# Side-chain chemistry at an antibody interface with adenylyl-sulfate kinase

A protein surface that mixes opposite charges with exposed hydrocarbon poses an awkward problem for a binder, which must cover the nonpolar groups while compensating the charged ones for the water they lose. The largely helical site considered here, on adenylyl-sulfate kinase from a Cytophagales bacterium, was of this kind, with arginines and carboxylates interspersed among tryptophans. The binder was an antibody Fv. Nothing was tested at the bench, and all structures and changes in binding were computational predictions.

Target sequence: MILWIAGQSKSGKTTLAKEFIKRIPDAVHLDGDRMRDTINKDLGLSQSDREENCWRIARLASELESQGKDVIVSVIAPYRELRWDIKRTIDCNFIILQGGMEHPDYPFEYDECACHSSSRNCAN

Starting Fv: VH: QVQLQQSGAELMKPGASVKISCKATGYTLNNYLIEWVKQRPGHGLEWIGEINMKSGSTNYNEKFKGKATFTADTSSNTAYMQLSSLTSEDSAVYYCARNDLWSGKYVMYWGQGTSVTVSS VL: DIKMTQSPSSMYASLGERVTITCKASQDIRYYISWFQQKPGKSPKTLIYRTSNLNDGVPSRFSGSGSGQDYSLTISSLEYEDMGIYYCLQDFSLPFTFGSGTKLEIK

A model of the two together, with the target as the first chain:
């Protein structure tokens, strides 16, 4: 199982992730800030680098799941189309947190519809 | 270097079913999407749908629901499309293509195509 | 469904000529467009993805541009090997849809 907690900075992603880990103590936590301090230290803040950061984390999550791990991801993932592509590629579940601190250069794009994931506008 | 090898040409009778294979060889990753595309002379290209090779999850073009069925065998890196209740309108070249979302590049790599001919 | 209106349906051009092929989407597709070349008896080959990114091994005379609903593929200087049929594809919304194709022939 891969669970992806997305939302703006300070929306409570890491806090919610830690609550899930208390209930699933063997789960692997992939935190966006920790990844940027370690394996993704080479990435900047451009849209292409944000997309690459998310794809690297998605690839790692998928590998861990194939090894039998449950994976909890806490990463902003602001782009709707990116979340949809990740969901259909690795078949993960998104939880979208409201609130937090929006950055003007990459505002969080909330899902626009209550429909199924049949378009890029829906990533649930 | 991803290469897709499709099964050979098929001559079919109306009402029959056919199963087309698409094997990924070379450098293969789990968690990739196989797209299926139909090409009839004079009708261009039509997207039939896609399958996730790891999960088996599918998305179908509504036009092809009930006509096409996708399956995947992850142990052999092979995707399959079955076409049911064949009619002359199903005579086409069918392509599989690997959608390389996994690399973040969104590039499609195409198989060689499988010709299906439905005779009267 | 998103309709992709591709034009022209066919064209003749001279060697060295600048060629432009257009696709208009029935709604905003937010740069989710790819361009393919198909030569007779061959499978399609990806030229451009995400509007303007050149696929590996594609000559630099090919370029893509556009935004919103309006996108184009340009060949800066036509070469003999560029003859074939060109297709656009939107991959913004399911079902994915192709343009009707542009047959390019050298005069």
């Amino acid at each position: 199982m891969i669970l992806w907690i997305a939302g703006q900075s300070k929306s409570g992603k890491t806090t919610l992730a830690k609550e899930f880990i208390k209930r699933i103590p063997d789960a692997v936590h992939l935190d966006g800030d920790r990844m940027r301090d370690t394996i993704n230290k080479d990435l900047g803040l451009s849209q292409s680098d944000r997309e690459e950061n998310c794809w690297r984390i998605a690839r790692l999550a998928s590998e861990l799941e194939s090894q039998g791990k449950d994976v909890i991801v806490s990463v902003i993932a602001p782009y709707r189309e990116l979340r949809w592509d990740i969901k259909r590629t690795i078949d993960c579940n998104f939880i979208i947190l409201q609130g937090g601190m929006e950055h003007p250069d990459y505002p969080f794009e909330y899902d626009e519809c209550a429909c199924h994931s049949s378009s890029r506008n829906c990533a649930n | 270097q991803v290469q897709l090898q499709q099964s050979g040409a098929e001559l079919m009778k109306p009402g029959a079913s056919v199963k087309i294979s698409c094997k990924a060889t070379g450098y293969t990753l789990n968690n990739y999407l196989i797209e299926w595309v139909k090409q009839r002379p004079g009708h261009g290209l039509e997207w039939i749908g896609e399958i996730n090779m790891k999960s088996g999850s599918t998305n179908y073009n509504e036009k092809f629901k009930g006509k096409a069925t996708f399956t995947a065998d992850t142990s052999s890196n092979t995707a399959y499309m079955q076409l049911s209740s064949l009619t002359s309108e199903d005579s086409a070249v069918y392509y599989c293509a690997r959608n390389d979302l996994w690399s973040g590049k969104y590039v499609m790599y195409w198989g060689q195509g499988t010709s299906v001919t439905v005779s009267s | 469904d998103i309709k992709m209106t591709q034009s022209p349906s066919s064209m003749y051009a001279s060697l060295g000529e600048r060629v432009t092929i257009t696709c208009k989407a029935s709604q905003d597709i937010r740069y989710y467009i790819s361009w393919f070349q198909q030569k007779p008896g061959k499978s399609p080959k990806t030229l451009i993805y995400r509007t303007s990114n050149l696929n590996d091994g594609v000559p630099s005379r090919f370029s893509g541009s556009g935004s919103g609903q309006d996108y184009s593929l340009t060949i800066s200087s036509l070469e003999y090997e560029d003859m074939g049929i060109y297709y656009c594809l939107q991959d913004f919304s399911l079902p994915f849809t192709f343009g009707s194709g542009t047959k390019l022939e050298i005069k």

Binder residues are marked VH or VL, and numbering runs sequentially along each chain without following an antibody scheme. In the starting model, VH Glu50 formed a salt bridge with target Arg88, while VH Leu101 and Trp102 lay against the target's helices. VL Arg30 and Arg50 paired with target glutamates, and VL Leu94 and Phe96 rested on target Trp84. In each round, a script applied substitutions to the best design so far, termed the current lead.

## Round 1: VH N31Y

The substitution VH N31Y was predicted to be neutral. In CDR-H1, the asparagine had formed a hydrogen bond with target Ser62, whereas the longer tyrosine reached target Glu63 and Ser66. VL Ser93 also came into contact with target Ser119. One polar arrangement seemed to be worth about as much as the other, and the starting design remained the current lead.

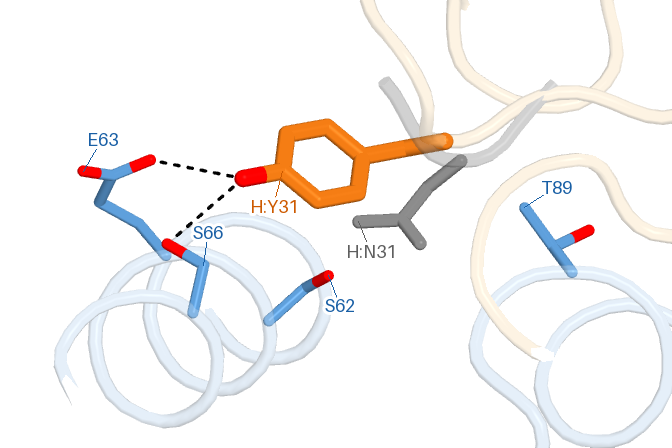
VH N31Y beside target Ser62, Glu63, Ser66 and Thr89, with the old side chain in gray, the new one in orange and target residues in blue. In every panel, a dashed line is a polar contact in that particular model; the text follows the consensus of the predictions, so the two can differ.

## Round 2: VH S57D/Y106L and VL R30G

With VH S57D/Y106L and VL R30G, computed binding went down sharply. The variant could not be placed reliably on the target, leaving only the former contacts as a guide. VH Ser57 in CDR-H2 had been hydrogen-bonded to target Asp91, so an aspartate there could have brought like charges together. VH Tyr106 in CDR-H3 had touched and hydrogen-bonded to target Asp85. VL Arg30 in CDR-L1, although near target Arg80, had formed salt bridges with target Glu81 and Glu109 that glycine could not supply. The effects could not be separated, and the set was discarded.

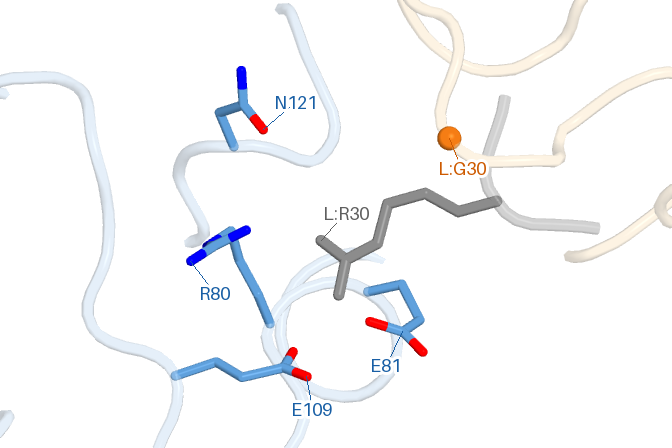
VL R30G with target Arg80, Glu81, Glu109 and Asn121.

## Round 3: VL R50L

On its own, VL R50L produced a far poorer predicted binder. The CDR-L2 arginine had formed a salt bridge with target Glu51, and the leucine variant had no dependable binding geometry. This suggested that a long, positively charged side chain helped to locate the Fv against acidic groups on the target. The arginine was retained.

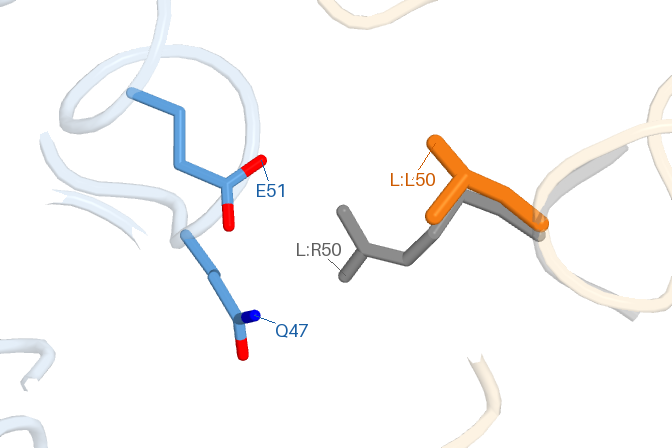
VL R50L, superimposed on the earlier design's pose, near target Gln47 and Glu51.

## Round 4: VH W102A and VL Y32Q/F92D

The combination of VH W102A and VL Y32Q/F92D was predicted to be strongly deleterious. VH Trp102 in CDR-H3 had lain against target Arg59, Ser62, Thr89 and Ile90, while VL Tyr32 in CDR-L1 and VL Phe92 in CDR-L3 had both contacted target Glu81 and Arg120. No convincing complex emerged for the variant. Removing these rings presumably sacrificed considerable buried surface, and the new aspartate may have repelled target Glu81, but no single substitution could be blamed. None was kept.

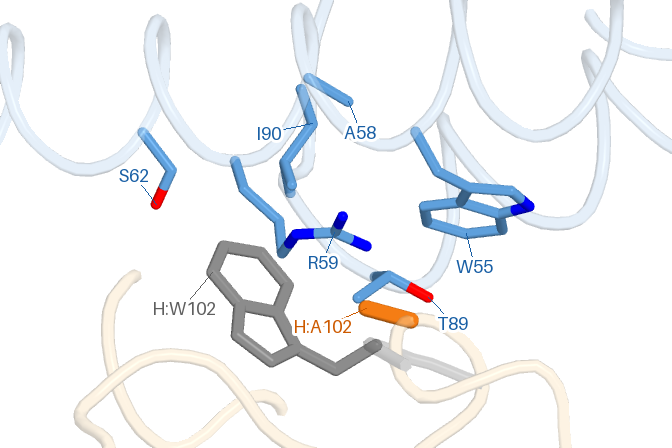
VH W102A among target Trp55, Ala58, Arg59, Ser62, Thr89 and Ile90.

## Round 5: VH G104I and VL Y32F/L94R

After VH G104I and VL Y32F/L94R, the modelled interface deteriorated severely, and the orientation of the Fv became uncertain. VH Gly104 had only grazed target Trp55 and Arg59, but a branched side chain might have crowded them or distorted CDR-H3. VL Y32F removed just a hydroxyl group. In CDR-L3, VL L94R put a charge where leucine had met target Trp84 and Ser118, in the vicinity of target Arg88. Any of these could have contributed, and the current lead was unchanged.

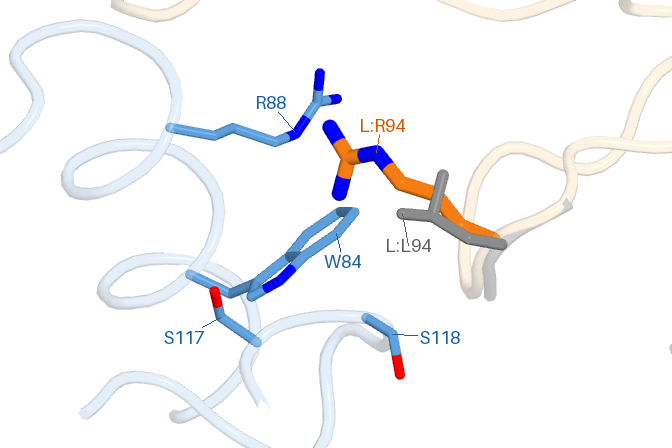
VL L94R, superimposed on the earlier design's pose, with target Trp84, Arg88, Ser117 and Ser118.

## Round 6: VH N59G/W102F and VL Y32R

With VH N59G/W102F and VL Y32R, computed binding went up. VL Arg32 preserved the tyrosine's contact with target Glu81, gave up that with Arg120 and added a salt bridge to Asp85, a plausible match for this acidic helix face. VH Phe102 kept the backbone hydrogen bond to target Arg59 and the tryptophan's packing, except against Thr89. VH position 59, in CDR-H2, made no persistent contact before or after.

Elsewhere, VH Glu50, VH Leu101 and VL Arg30 gained packing against target Arg88, Thr89 and Gln47, respectively. Hydrogen bonds from VH Lys54 and Ser57 to the target Ser62 and Asp91 side chains lapsed, as did the packing of VH Tyr106 against target Asp85. The gain belonged to the set as a whole, and all three substitutions entered the current lead.

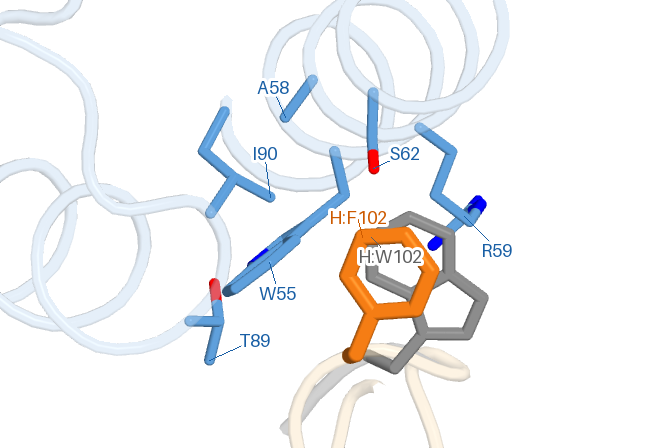
VH W102F with target Trp55, Ala58, Arg59, Ser62, Thr89 and Ile90.

## Round 7: VH F102H

VH F102H gave a poorer predicted binder. Histidine still touched target Arg59 but lost the backbone hydrogen bond to it, along with the contacts to target Ser62 and Ile90. The packing gained elsewhere in the preceding round also disappeared. A smaller, more polar ring was probably less suited to a patch built partly from isoleucine and the aliphatic stem of arginine. Phenylalanine stayed.

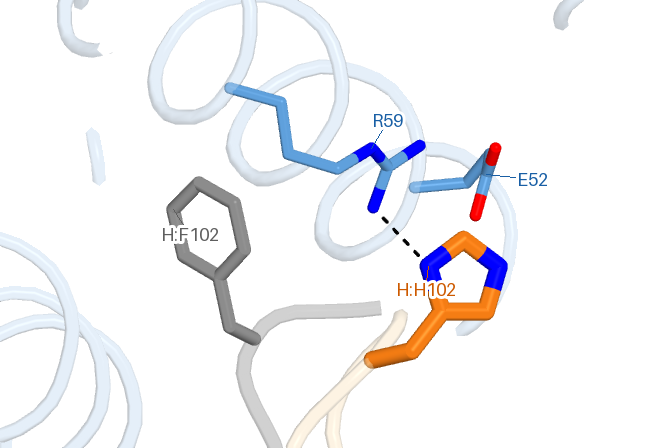
VH F102H near target Glu52 and Arg59, with the old binder superimposed on the new pose.

## Round 8: VH Y106N

Computed binding was essentially unchanged by VH Y106N. In the model of the current lead, this tyrosine had no lasting contact with the target, and asparagine made none either. VH Glu50 lost its packing against target Arg88 at no evident cost. The ring appeared dispensable, but the substitution offered no advantage and was not adopted.

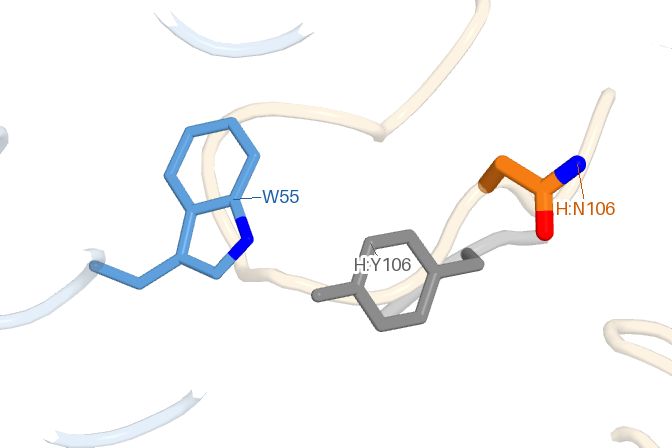
VH Y106N beside target Trp55.

## Round 9: VL F92Y

VL F92Y was neither a better nor a poorer predicted binder. Tyrosine maintained the ring contact with target Glu81 and added a hydrogen bond to it, while VL Arg30 ceased to pack against target Gln47 and Glu81. The new bond may have been offset by those losses or by the cost of desolvating the hydroxyl. The current lead kept phenylalanine.

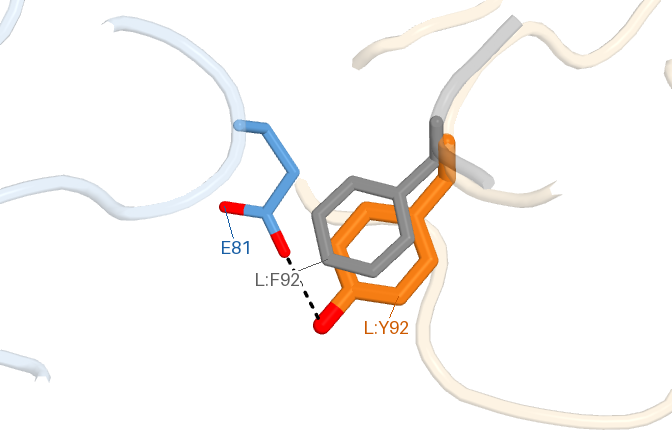
VL F92Y beside target Glu81.

## Round 10: VL L94F

The substitution VL L94F was predicted to be beneficial. Both side chains rested on target Trp84, so the partner was the same, but a flat aromatic ring may have fitted the indole better than branched leucine did. The gain came even though VL Arg30 and Arg32 moved close to target Arg80 and Arg88, respectively, and packing was lost between VH Glu50 and target Arg88 and between VL Arg30 and target Gln47. VL Phe94 was carried forward.

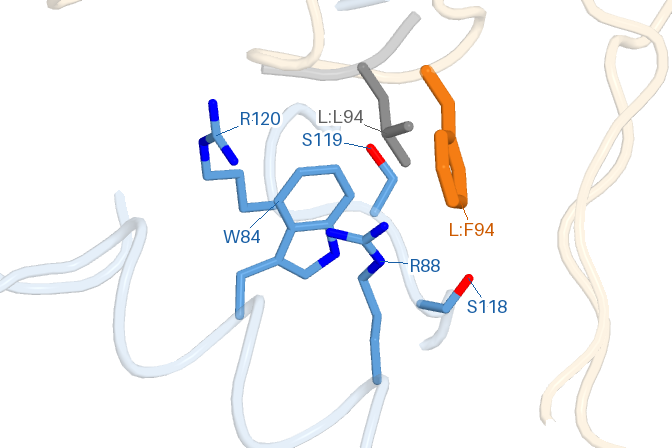
VL L94F with target Trp84, Arg88, Ser118, Ser119 and Arg120.

## Round 11: VL R32L

The modelled interface deteriorated with VL R32L. Leucine touched target Glu81 and Arg120 and removed the like-charge approach to Arg88, but it forfeited the salt bridge to Asp85. VL Phe92 also lost contact with target Glu81, while target Arg120 gained a hydrogen bond to the VL Asp91 backbone and came near the positive VL Arg50. Pairing with target Asp85 thus seemed to outweigh the nearby repulsion, and VL Arg32 was retained.

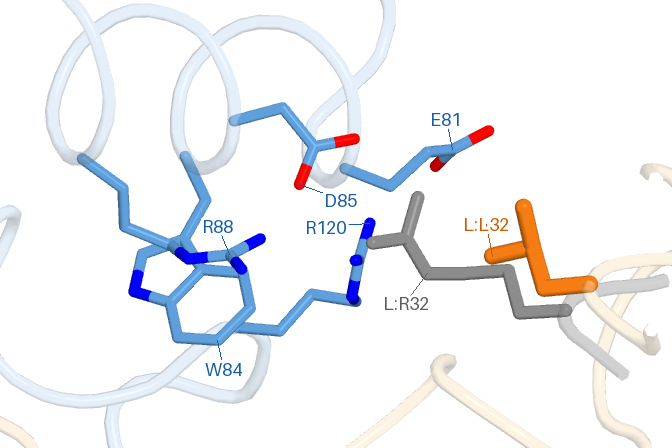
VL R32L with target Glu81, Trp84, Asp85, Arg88 and Arg120.

## Round 12: VH F102Y

VH F102Y left computed binding about level. Tyrosine reproduced the contacts that phenylalanine made in the current lead, namely the backbone hydrogen bond to target Arg59 and packing against Arg59, Ser62, Thr89 and Ile90. Taken with the histidine result, this implied that a polar group was tolerated as long as a sufficiently large hydrophobic ring remained. The substitution was not taken up.

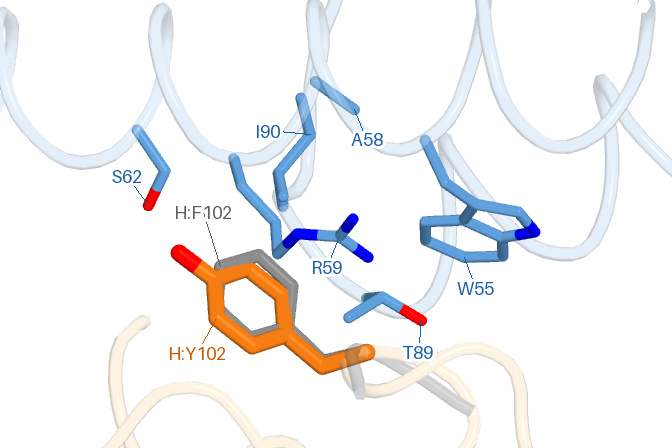
VH F102Y among target Trp55, Ala58, Arg59, Ser62, Thr89 and Ile90.

## Round 13: VH E50K

The charge reversal VH E50K was predicted to be highly deleterious. The CDR-H2 glutamate had formed a salt bridge with target Arg88, whereas lysine found no stable partner. The likely explanation was that the substitution both removed a counterion and added positive charge near an arginine already close to VL Arg32. Glutamate remained in the current lead.

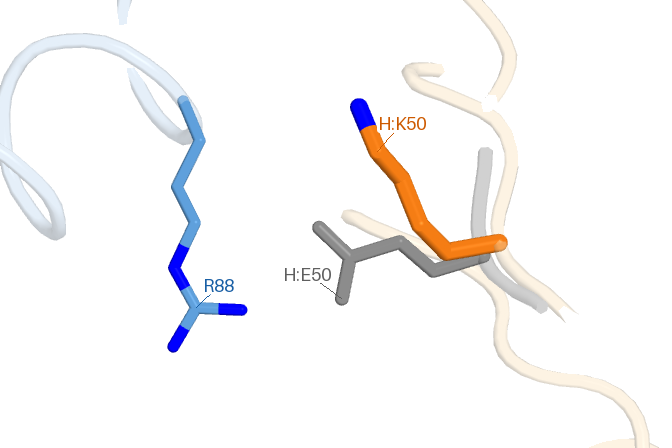
VH E50K beside target Arg88.

## Round 14: VH Y106L

With VH Y106L, the modelled interface neither improved nor deteriorated. By this stage the tyrosine was hydrogen-bonded to target Trp55, and leucine replaced that bond with no regular contact. VL Arg50 switched its salt bridge from target Asp85 to Glu51. The hydrogen bond apparently contributed little, and either carboxylate seemed able to satisfy the arginine. The current lead stood.

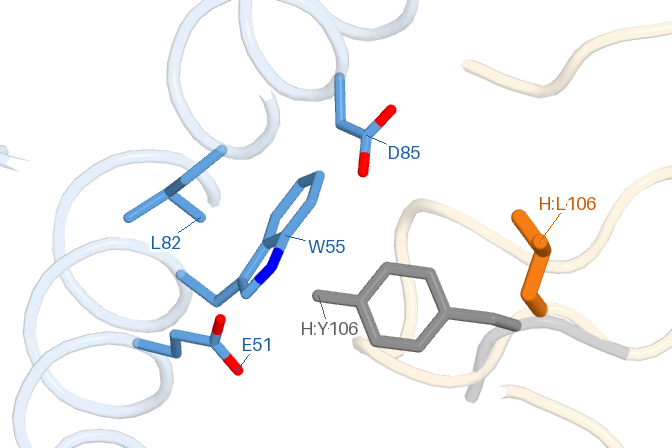
VH Y106L with target Glu51, Trp55, Leu82 and Asp85.

## Round 15: VH Y106P

VH Y106P yielded a better predicted binder. Proline also lost the hydrogen bond to target Trp55 and made no sustained contact of its own. However, the VH Ser103 backbone gained a hydrogen bond to target Arg59 and VL Phe96 met target Arg88, while VH Ser55 left target Asp91. Direct contacts at VH position 106 did not explain the result. Because asparagine and leucine had been neutral, the benefit more plausibly arose from proline constraining the CDR-H3 backbone than from removal of the tyrosine. The substitution was kept.

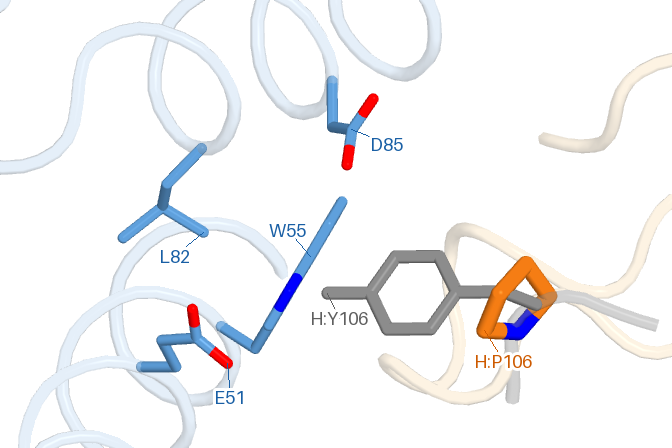
VH Y106P with target Glu51, Trp55, Leu82 and Asp85.

## The resulting design and the requirements of the site

The best design overall carried VH N59G/W102F/Y106P and VL Y32R/L94F. It was a far better predicted binder than the starting Fv, and its interface was modelled with confidence.

Final Fv: VH: QVQLQQSGAELMKPGASVKISCKATGYTLNNYLIEWVKQRPGHGLEWIGEINMKSGSTGYNEKFKGKATFTADTSSNTAYMQLSSLTSEDSAVYYCARNDLFSGKPVMYWGQGTSVTVSS VL: DIKMTQSPSSMYASLGERVTITCKASQDIRYRISWFQQKPGKSPKTLIYRTSNLNDGVPSRFSGSGSGQDYSLTISSLEYEDMGIYYCLQDFSFPFTFGSGTKLEIK

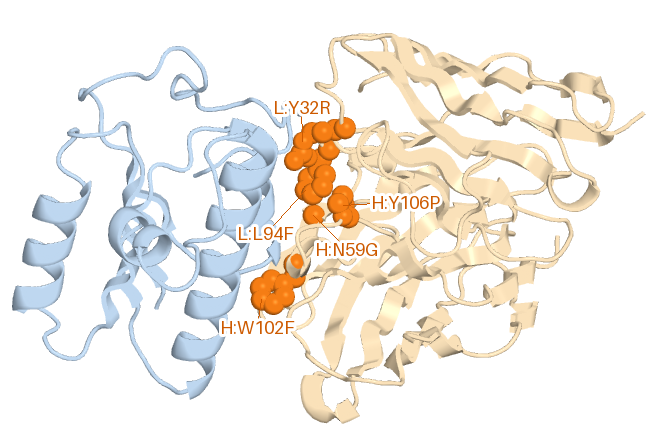
The whole final complex, with the target in pale blue, the binder in pale orange and the side chains that differ from the start as orange spheres.

The predictions favored matching the target's charges locally. Target Arg88 called for acidic partners, supplied by VH Glu50 and, in the final model, also by VH Glu35. The target's acidic residues were best met by arginine at VL position 32, facing Asp85, and at VL position 50, facing Glu51 or Asp85. VL Arg30 paired with target Glu81 and Glu109, although its contribution was never isolated.

For packing, the predictions favored phenylalanine or tyrosine at VH position 102, against target Arg59, Ser62, Thr89 and Ile90; tryptophan also fitted but was never compared in a single substitution. Phenylalanine was preferred to leucine at VL position 94, against target Trp84. At VH position 106 proline was preferred, probably for its effect on loop shape.

The changes to avoid, on these predictions, were reversing the charge of VH Glu50, replacing VL Arg32 or Arg50 with leucine, and placing a small polar ring at VH position 102. Introducing tyrosine at VH position 31 or VL position 92 created new hydrogen bonds without raising computed binding, which appeared to depend more on paired charges, well-placed aromatic rings and a suitably shaped CDR-H3.